The surface this binder covers is mostly helical, a stretch where aromatic and aliphatic side chains lie among charged and polar ones. It belongs to YlbF, a YheA/YmcA family regulator of sporulation, competence and biofilm development in Bacillota. The binder is a 126-residue nanobody. Nothing here was measured in a lab: structures and outcomes alike come from computer prediction.

Target sequence: MGYIHELAHKLAKALQASPENQTFQEARRRVKADSRAEKQLLALRSKQWELAALQAQGKTPDAEHLKALQELAAAVQANPVAREYVEAEAQLTQLWSEINRILAEALGLPVAAQGSGPGR

Starting nanobody: QVQLQESGGGLVQAGGSLRLSCAASGSNLLTQGYGWYRQAPGKEREFVAGISPFQETIYADSVKGRFTISRDNAKNTVYLQMNSLKPEDTAVYYCAVFRSFSLTAVSMISKDKYYWGQGTQVTVSS

The two are predicted to dock like this:
């Protein structure tokens, strides 16, 4: 196993032990044990993914769709188990994106846009 | 740029199974989620199943327990295992790549966050 593979394994261990991953795995476990939080998160994600389907068809979501998204987001925000999961997922996703950007830039590979992320 | 190619569609009798594949190329997709959507004749495109970069899965109620989404990061490929197929599952199935969602309004209405494949036809006969 070569030197680059050793570094890759060290990075994997650091990611596994990272505060971001530890917080995410704990939050995920709490959601799986809490059917109310799980239902809220599924409802919110389903509505967000409906928006993606509308946008793929060149359609704009109507006011009723946006109101439903806002109400589901508010319900998630009001439930600590659900809210902490979304926050932890975002933090871990950000860390993973930063690592992939570093690697892609080193190889001269394209980097996917991060949106309004953490310029975040 | 990202290119997505769906495969594995076809004609199957009710109660049968199909496995759809979505091969992704063009960039590193480990930080992005994948989704399967479908569009039946005369209907709007609808969400079927999604998988996050961290293997979290979500299913539409209509397919829960029958369909399984999975991903193989080494092959940059996403699968949809469809069991116990019904005639109402007849549709063109699309693979899509999307970012993780957030709770901010800006993220919920952002355009151009998704890449789509060309689709594969699934037809379930009675």
């Amino acid at each position: 196993m070569g030197y680059i593979h050793e570094l890759a394994h060290k990075l994997a261990k650091a990611l596994q032990a990272s505060p971001e991953n530890q917080t995410f795995q704990e939050a995920r476990r709490r959601v799986k044990a809490d059917s109310r939080a799980e239902k809220q998160l599924l409802a919110l994600r389903s509505k967000q993914w409906e928006l993606a389907a509308l946008q793929a068809q060149g359609k704009t979501p109507d006011a009723e769709h946006l109101k439903a998204l806002q109400e589901l987001a508010a319900a998630v925000q009001a439930n600590p188990v659900a809210r902490e999961y979304v926050e932890a997922e975002a933090q871990l996703t950000q860390l993973w994106s930063e690592i992939n950007r570093i690697l892609a830039e080193a190889l001269g590979l394209p980097v996917a846009a991060q949106g309004s992320g953490p310029g975040r | 740029q990202v290119q997505l190619q769906e495969s594995g569609g076809g004609l199957v009798q009710a109660g049968g199974s199909l496995r759809l594949s979505c091969a992704a190329s063009g960039s590193n997709l480990l930080t992005q989620g994948y989704g399967w959507y479908r569009q039946a004749p005369g209907k709007e495109r609808e969400f079927v199943a999604g998988i996050s970069p961290f293997q979290e899965t979500i299913y539409a109620d209509s397919v829960k327990g029958r369909f399984t989404i999975s991903r193989d990061n080494a092959k940059n490929t996403v699968y949809l295992q469809m069991n116990s197929l019904k005639p109402e599952d007849t549709a063109v199935y699309y693979c899509a790549v999307f970012r993780s969602f957030s709770l901010t309004a800006v993220s919920m209405i952002s355009k151009d966050k998704y890449y789509w494949g060309q689709g594969t036809q699934v037809t379930v006969s009675s």

Residues are numbered sequentially along each chain, not by an antibody scheme. At the start, the binder's CDR1 lies against target Trp96, its CDR2 reaches target Arg28 and Leu92, and its CDR3 and framework cover the region around target Trp49. Each mutant is made from, and compared with, the best design so far, called the template.

Mutant 1, with T31S and Y114I, is predicted to bind about as tightly as the template, which stays. In CDR1, Thr31 rests on target Trp96, Ser97 and Asn100, whereas serine only grazes Trp96 and Asn100. In CDR3, isoleucine trades tyrosine's packing on target Ala52 for light contact with Ala52 and Ala56. Neither original contact seems essential.

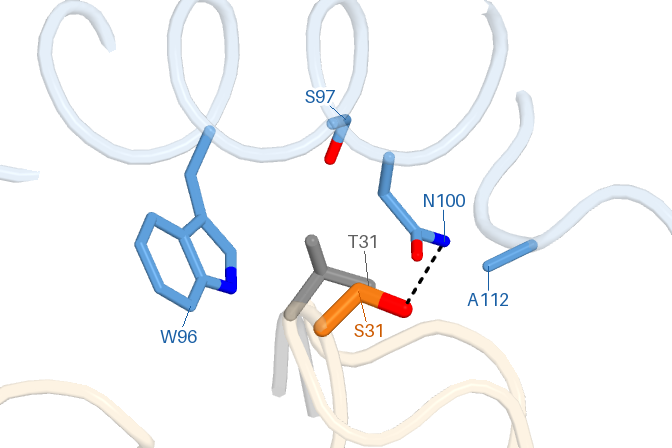
T31S near target Trp96, Ser97 and Asn100, with the old side chain gray, the new one orange and target residues blue. Throughout, dashed lines are the polar contacts of just the one model drawn; the text follows the consensus of the predictions, so the two can differ.

Mutant 2 pairs T31I with R99K and leaves predicted affinity essentially unchanged, so it is not kept. The binder shifts, placing Ile31 on target Leu92, Thr93 and Trp96, while Lys99 loses arginine's contact with target Gln114. Binder Phe101 moves from target Trp49 to Leu44, Arg45 and Val86, and binder Asn28 loses its hydrogen bond to target Asn100. Gains and losses may cancel.

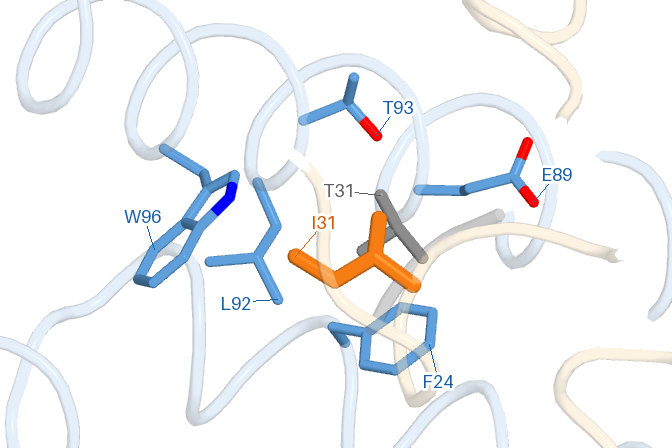
T31I near target Leu92, Thr93 and Trp96, with the old binder overlaid on the new pose.

The swaps G50I, I58Y and Y114H make mutant 3, which the calculation strongly disfavors. It yields no reliable complex, so only the old contacts offer clues. Binder Gly50 sits beside target Trp49, and binder Ile58 lies on target Leu42, Arg45 and Trp49. Larger side chains could crowd this patch, though histidine replacing the tyrosine on target Ala52 may also contribute.

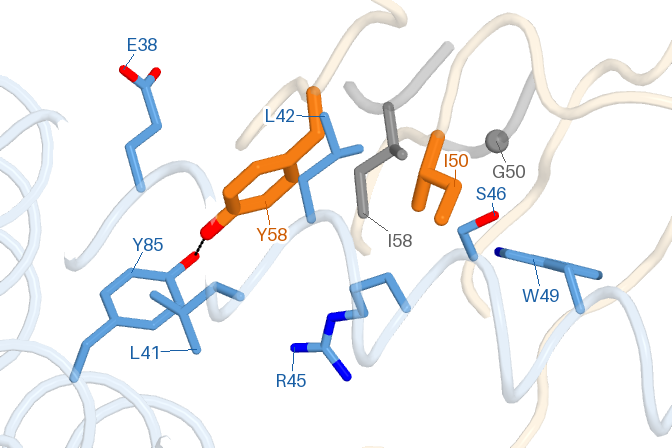
I58Y and G50I near target Leu42, Arg45 and Trp49.

Mutant 4 carries T31N, E56D and L103G and is predicted to bind more tightly. Asn31 replaces threonine's packing with a hydrogen bond to target Ser97. In CDR2, the shorter Asp56 keeps the salt bridge to target Arg28 and adds a hydrogen bond to target Tyr85, despite nearing the like-charged Glu89. Gly103 skims the target where leucine had no stable contact. Binder Phe54 gains a backbone hydrogen bond to target Arg28, while binder Asn28 loses its bond to target Asn100. The new polar contacts plausibly help, but no swap can be credited alone. All three enter the template.

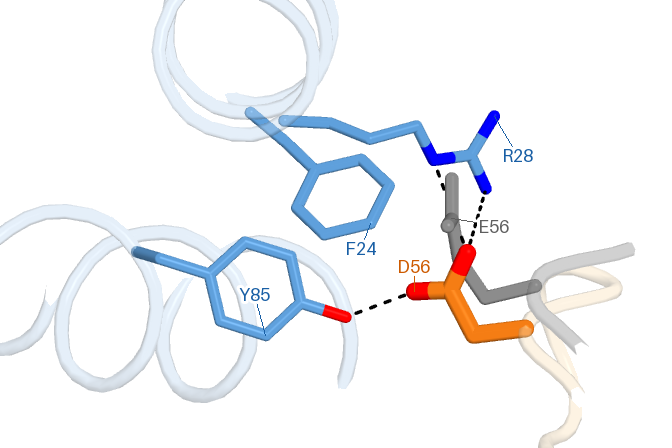
E56D with target Phe24, Arg28 and Tyr85.

Combining Y34A, V106L and Y114L in mutant 5 is expected to reduce affinity sharply. Leu114 covers target Ala52 and Ala56, and Leu106 lightly meets target Gln48 and Leu69, but the binder shifts and its Asn31 loses the bond to target Ser97. Position 34 only brushes target Trp49 before and after, so the tyrosine may matter for supporting the binder's own loops.

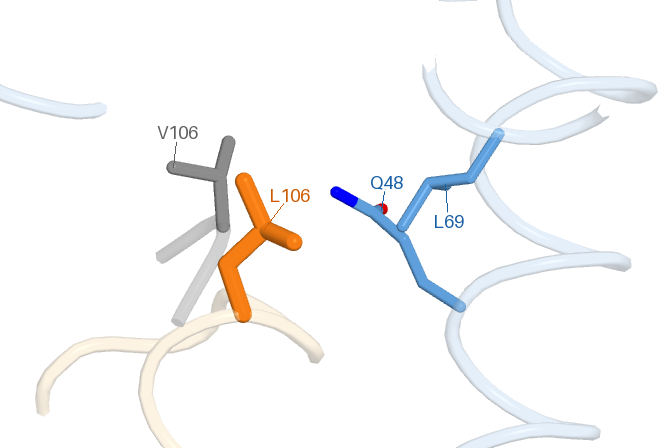
V106L near target Gln48 and Leu69, with the old binder overlaid on the new pose.

Mutant 6, I51L with S52D, is predicted to bind more weakly. Position 51 stays at the fringe of target Trp49. Ser52 had no lasting contact, but aspartate puts a negative charge near target Glu89. Repulsion could explain why the binder moves and its Phe54 loses the backbone bond to target Arg28.

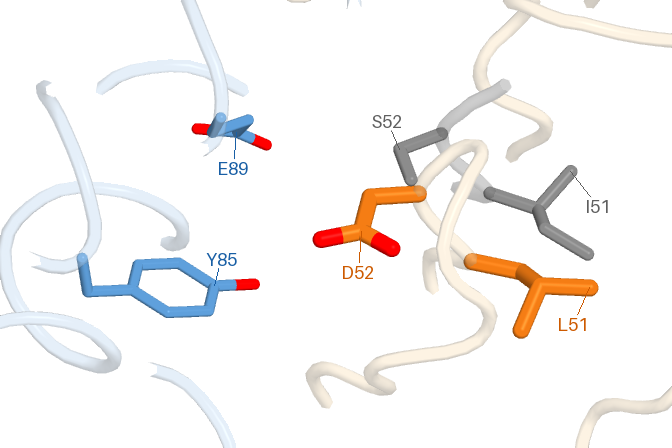
S52D and I51L near target Tyr85 and Glu89.

The calculation heavily disfavors mutant 7, S52Y plus F54Y, and finds no dependable placement for it. In the template, Phe54 nestles among target Phe24, Glu89, Leu92, Thr93 and Trp96. An added hydroxyl may be hard to bury in this largely nonpolar pocket, and a new ring at position 52 may compete for room.

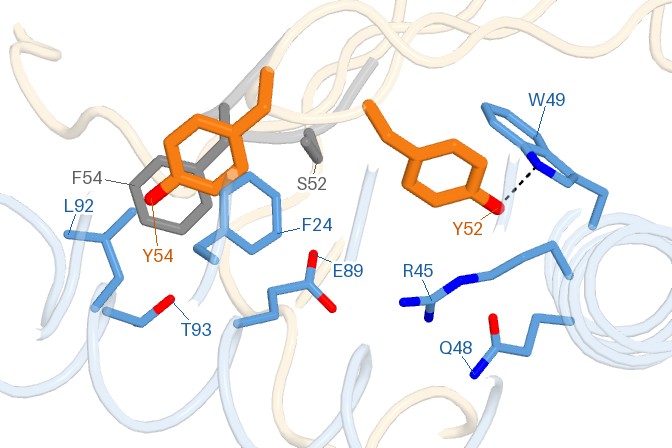
F54Y and S52Y near target Phe24, Glu89, Leu92 and Thr93.

With I58V and Y114L, mutant 8 is expected to enhance affinity and becomes the template. The smaller Val58 still lies on target Leu42, Arg45 and Ser46 but leaves Trp49. Leu114 spreads across target Trp49, Ala52 and Ala56, where tyrosine packed only on Ala52. Small alanines leave a surface that a branched nonpolar side chain can cover well. Y114L was also in mutant 5, so that loss probably came from its companions.

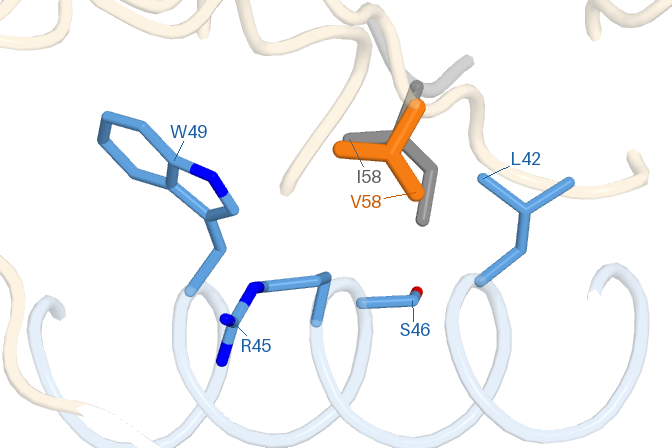
I58V with target Leu42, Arg45, Ser46 and Trp49.

Mutant 9 brings together Y34W, G50I and Y115L and is predicted to bind far more weakly, with no credible docking. Two swaps add bulk beside target Trp49, and the third removes the tyrosine lying on Gly117 and Pro118 of the target's tail. G50I recurs from mutant 3, making it a suspect, though not an isolated one.

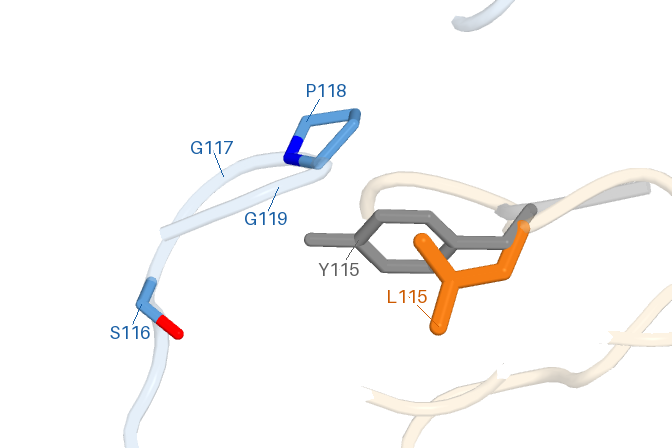
Y115L near target Gly117 and Pro118, with the mutant overlaid on the earlier design's pose.

For mutant 10, D56N and Y115E, a large drop in affinity is expected, and the binding mode is unresolved. Neutral asparagine cannot reproduce the salt bridge from binder Asp56 to target Arg28, which both acids at this position made. Glutamate also removes the ring that rested on the target's tail, so either swap may be responsible.

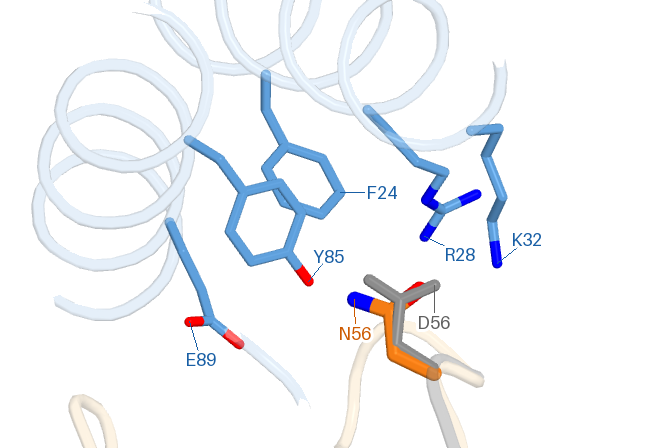
D56N near target Arg28, Tyr85 and Glu89, with the mutant overlaid on the earlier design's pose.

G33H and K113R give mutant 11, which is favored by the calculation. In CDR1, Gly33 hardly reached target Trp49, whereas histidine lays a ring against it. Arg113 just brushes target Gln114, where lysine made no stable contact. The added packing on the tryptophan is the likelier explanation, but the swaps come as a pair, and both join the template.

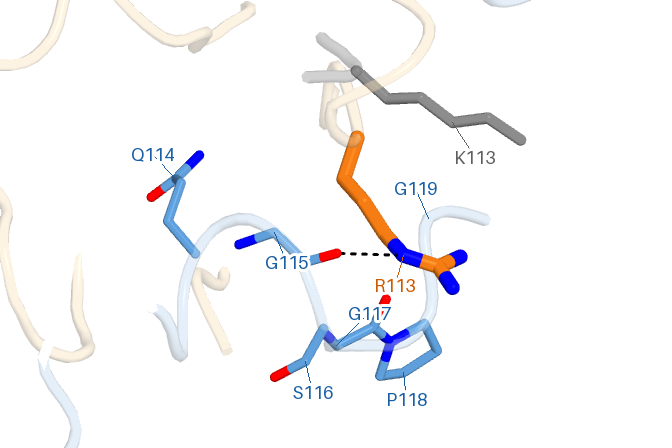
K113R near target Gln114 and the residues that follow it.

Mutant 12, with T104I and S110L in CDR3, is predicted to bind about as well as the template and is set aside. Ile104 extends threonine's contact with target Gln77 to Leu44, Ala73 and Val86. Leu110, replacing a glancing serine, lies on target Leu51 and Gln55 and bonds to Gln55 through its backbone. The contacts do not explain why this brings no gain.

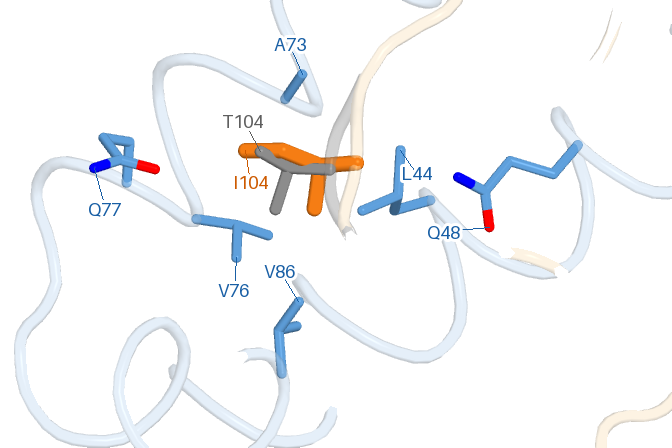
T104I with target Leu44, Ala73, Gln77 and Val86.

S27D and G35K are expected to reduce affinity greatly in mutant 13, which has no trustworthy pose. Binder Ser27 only skirted target Pro110. Binder Gly35 lies beside target Trp49, where a long, charged lysine may find neither room nor a partner.

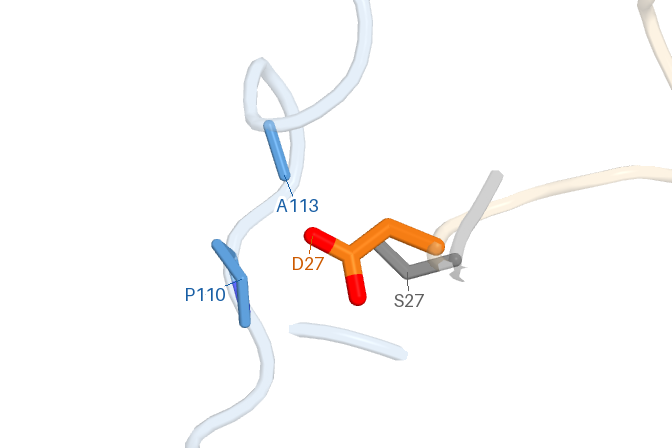
S27D near target Pro110 and Ala113, with the mutant overlaid on the earlier design's pose.

Mutant 14 contains G35D, R99Y and Y115R and is strongly disfavored by the calculation, again without a reliable complex. In this template, Arg99 merely grazes target Gln114 and Tyr115 has no stable contact. Position 35 has now taken either charge, which suggests that having any side chain there may be the trouble.

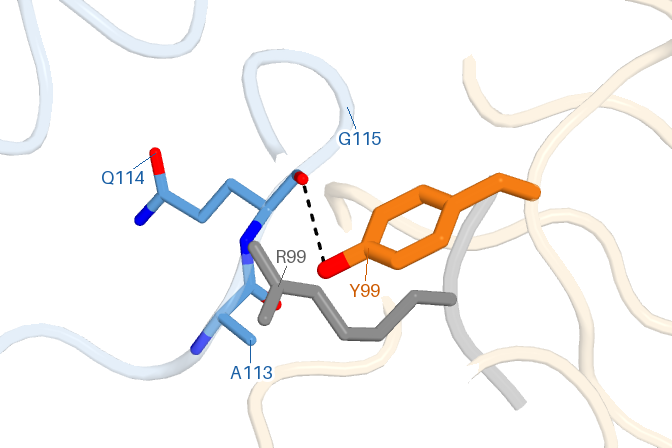
R99Y near target Ala113, Gln114 and Gly115.

Predicted binding is much weaker for mutant 15, made with G35T, S52D and F54N, and its position on the target is uncertain. Several causes are plausible: threonine adds bulk near target Trp49, aspartate brings negative charge toward target Glu89, and asparagine replaces the ring in the pocket by target Leu92 and Trp96.

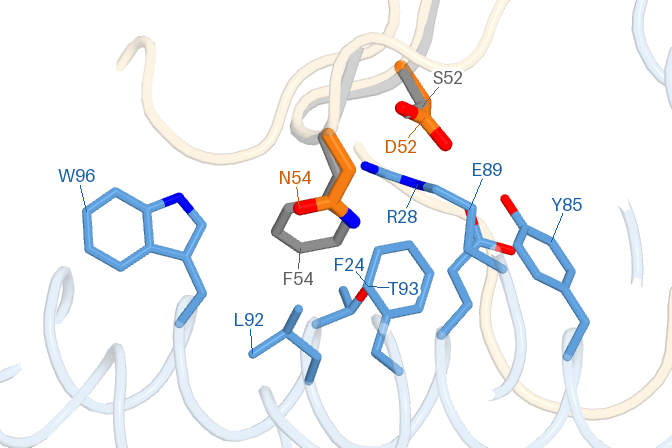
F54N and S52D near target Phe24, Glu89, Leu92 and Trp96, with the mutant overlaid on the earlier design's pose.

Mutant 16, S100H with R113Y, is expected to reduce affinity. His100 settles on target Gln114, where serine only skimmed target Thr93, and Tyr113 gives up arginine's light contact with Gln114. Elsewhere, binder Phe54 leaves target Trp96 and binder Thr104 leaves target Gln77. A new contact on the tail apparently cannot repay these losses on the helices.

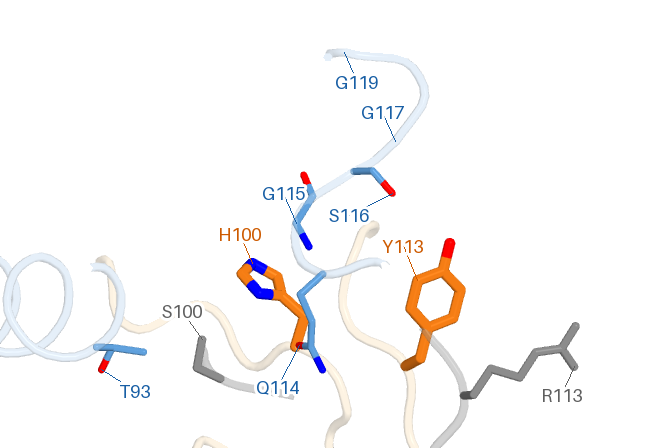
R113Y and S100H near target Thr93 and Gln114.

The calculation disfavors mutant 17, which has Q32Y and Y34A. Tyr32 just reaches target Ala112, where glutamine had no stable contact, and binder Arg99 gains a hydrogen bond to that residue's backbone. Ala34, like the tyrosine, only brushes target Trp49. These contacts do not account for the loss, though Y34A is shared with mutant 5.

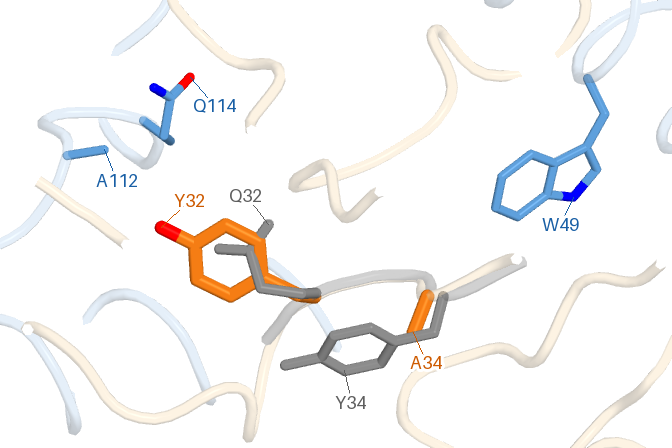
Q32Y and Y34A near target Trp49, Ala112 and Gln114.

Mutant 18 combines Y34L, F54V and Y115R and is predicted to bind far more weakly. Val54 keeps target Phe24, Glu89 and Leu92 but no longer reaches Thr93 or Trp96, so it probably underfills the pocket. Contacts at binder positions 34 and 115 hardly change, while binder Asp56 nears target Glu89 and binder Thr104 loses target Gln77.

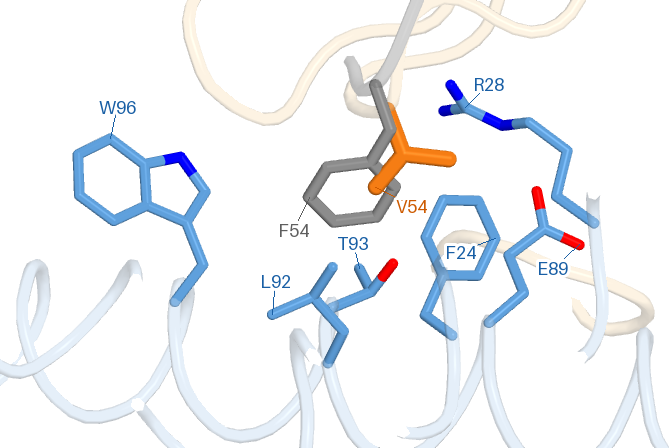
F54V with target Phe24, Glu89, Leu92, Thr93 and Trp96.

The best design overall is mutant 11, carrying T31N, G33H, E56D, I58V, L103G, K113R and Y114L. Its interface is modelled with confidence, and it is predicted to bind much more tightly than the starting nanobody.

Final sequence: QVQLQESGGGLVQAGGSLRLSCAASGSNLLNQHYGWYRQAPGKEREFVAGISPFQDTVYADSVKGRFTISRDNAKNTVYLQMNSLKPEDTAVYYCAVFRSFSGTAVSMISKDRLYWGQGTQVTVSS

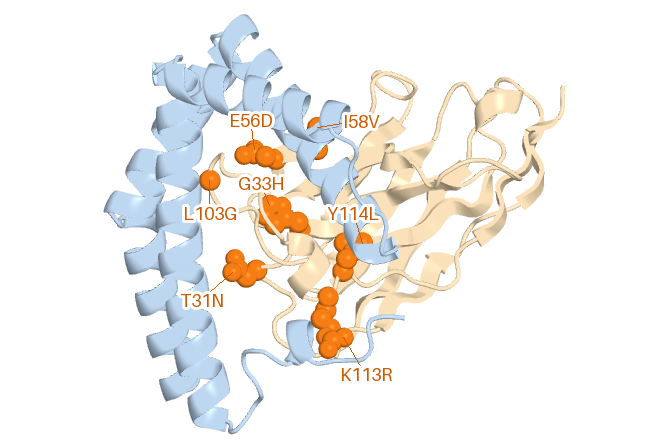
The final complex, with the target pale blue, the binder pale orange and side chains that differ from the start as orange spheres.

On this target, the predictions favor a binder that surrounds Trp49 with rings, here the binder's His33, Tyr37, Phe47, Phe98 and Phe101. They favor phenylalanine at binder position 54, in the pocket between target Phe24 and Trp96, and compact nonpolar side chains at 58 and 114, covering target Leu42 and the Ala52 and Ala56 patch. Polar partners complete the interface: an acid at binder 56 for target Arg28, asparagine at binder 31 for target Ser97, and framework Glu44 for target Lys59.

The predictions argue against replacing the binder's Gly35, Gly50, Tyr34 or Phe54, and against an acid or a large ring at binder 52, near target Glu89. Mutants that replace binder Tyr115 also fare poorly. Because every swap came with others, these are patterns rather than isolated effects, and extra contacts alone do not ensure tighter predicted binding.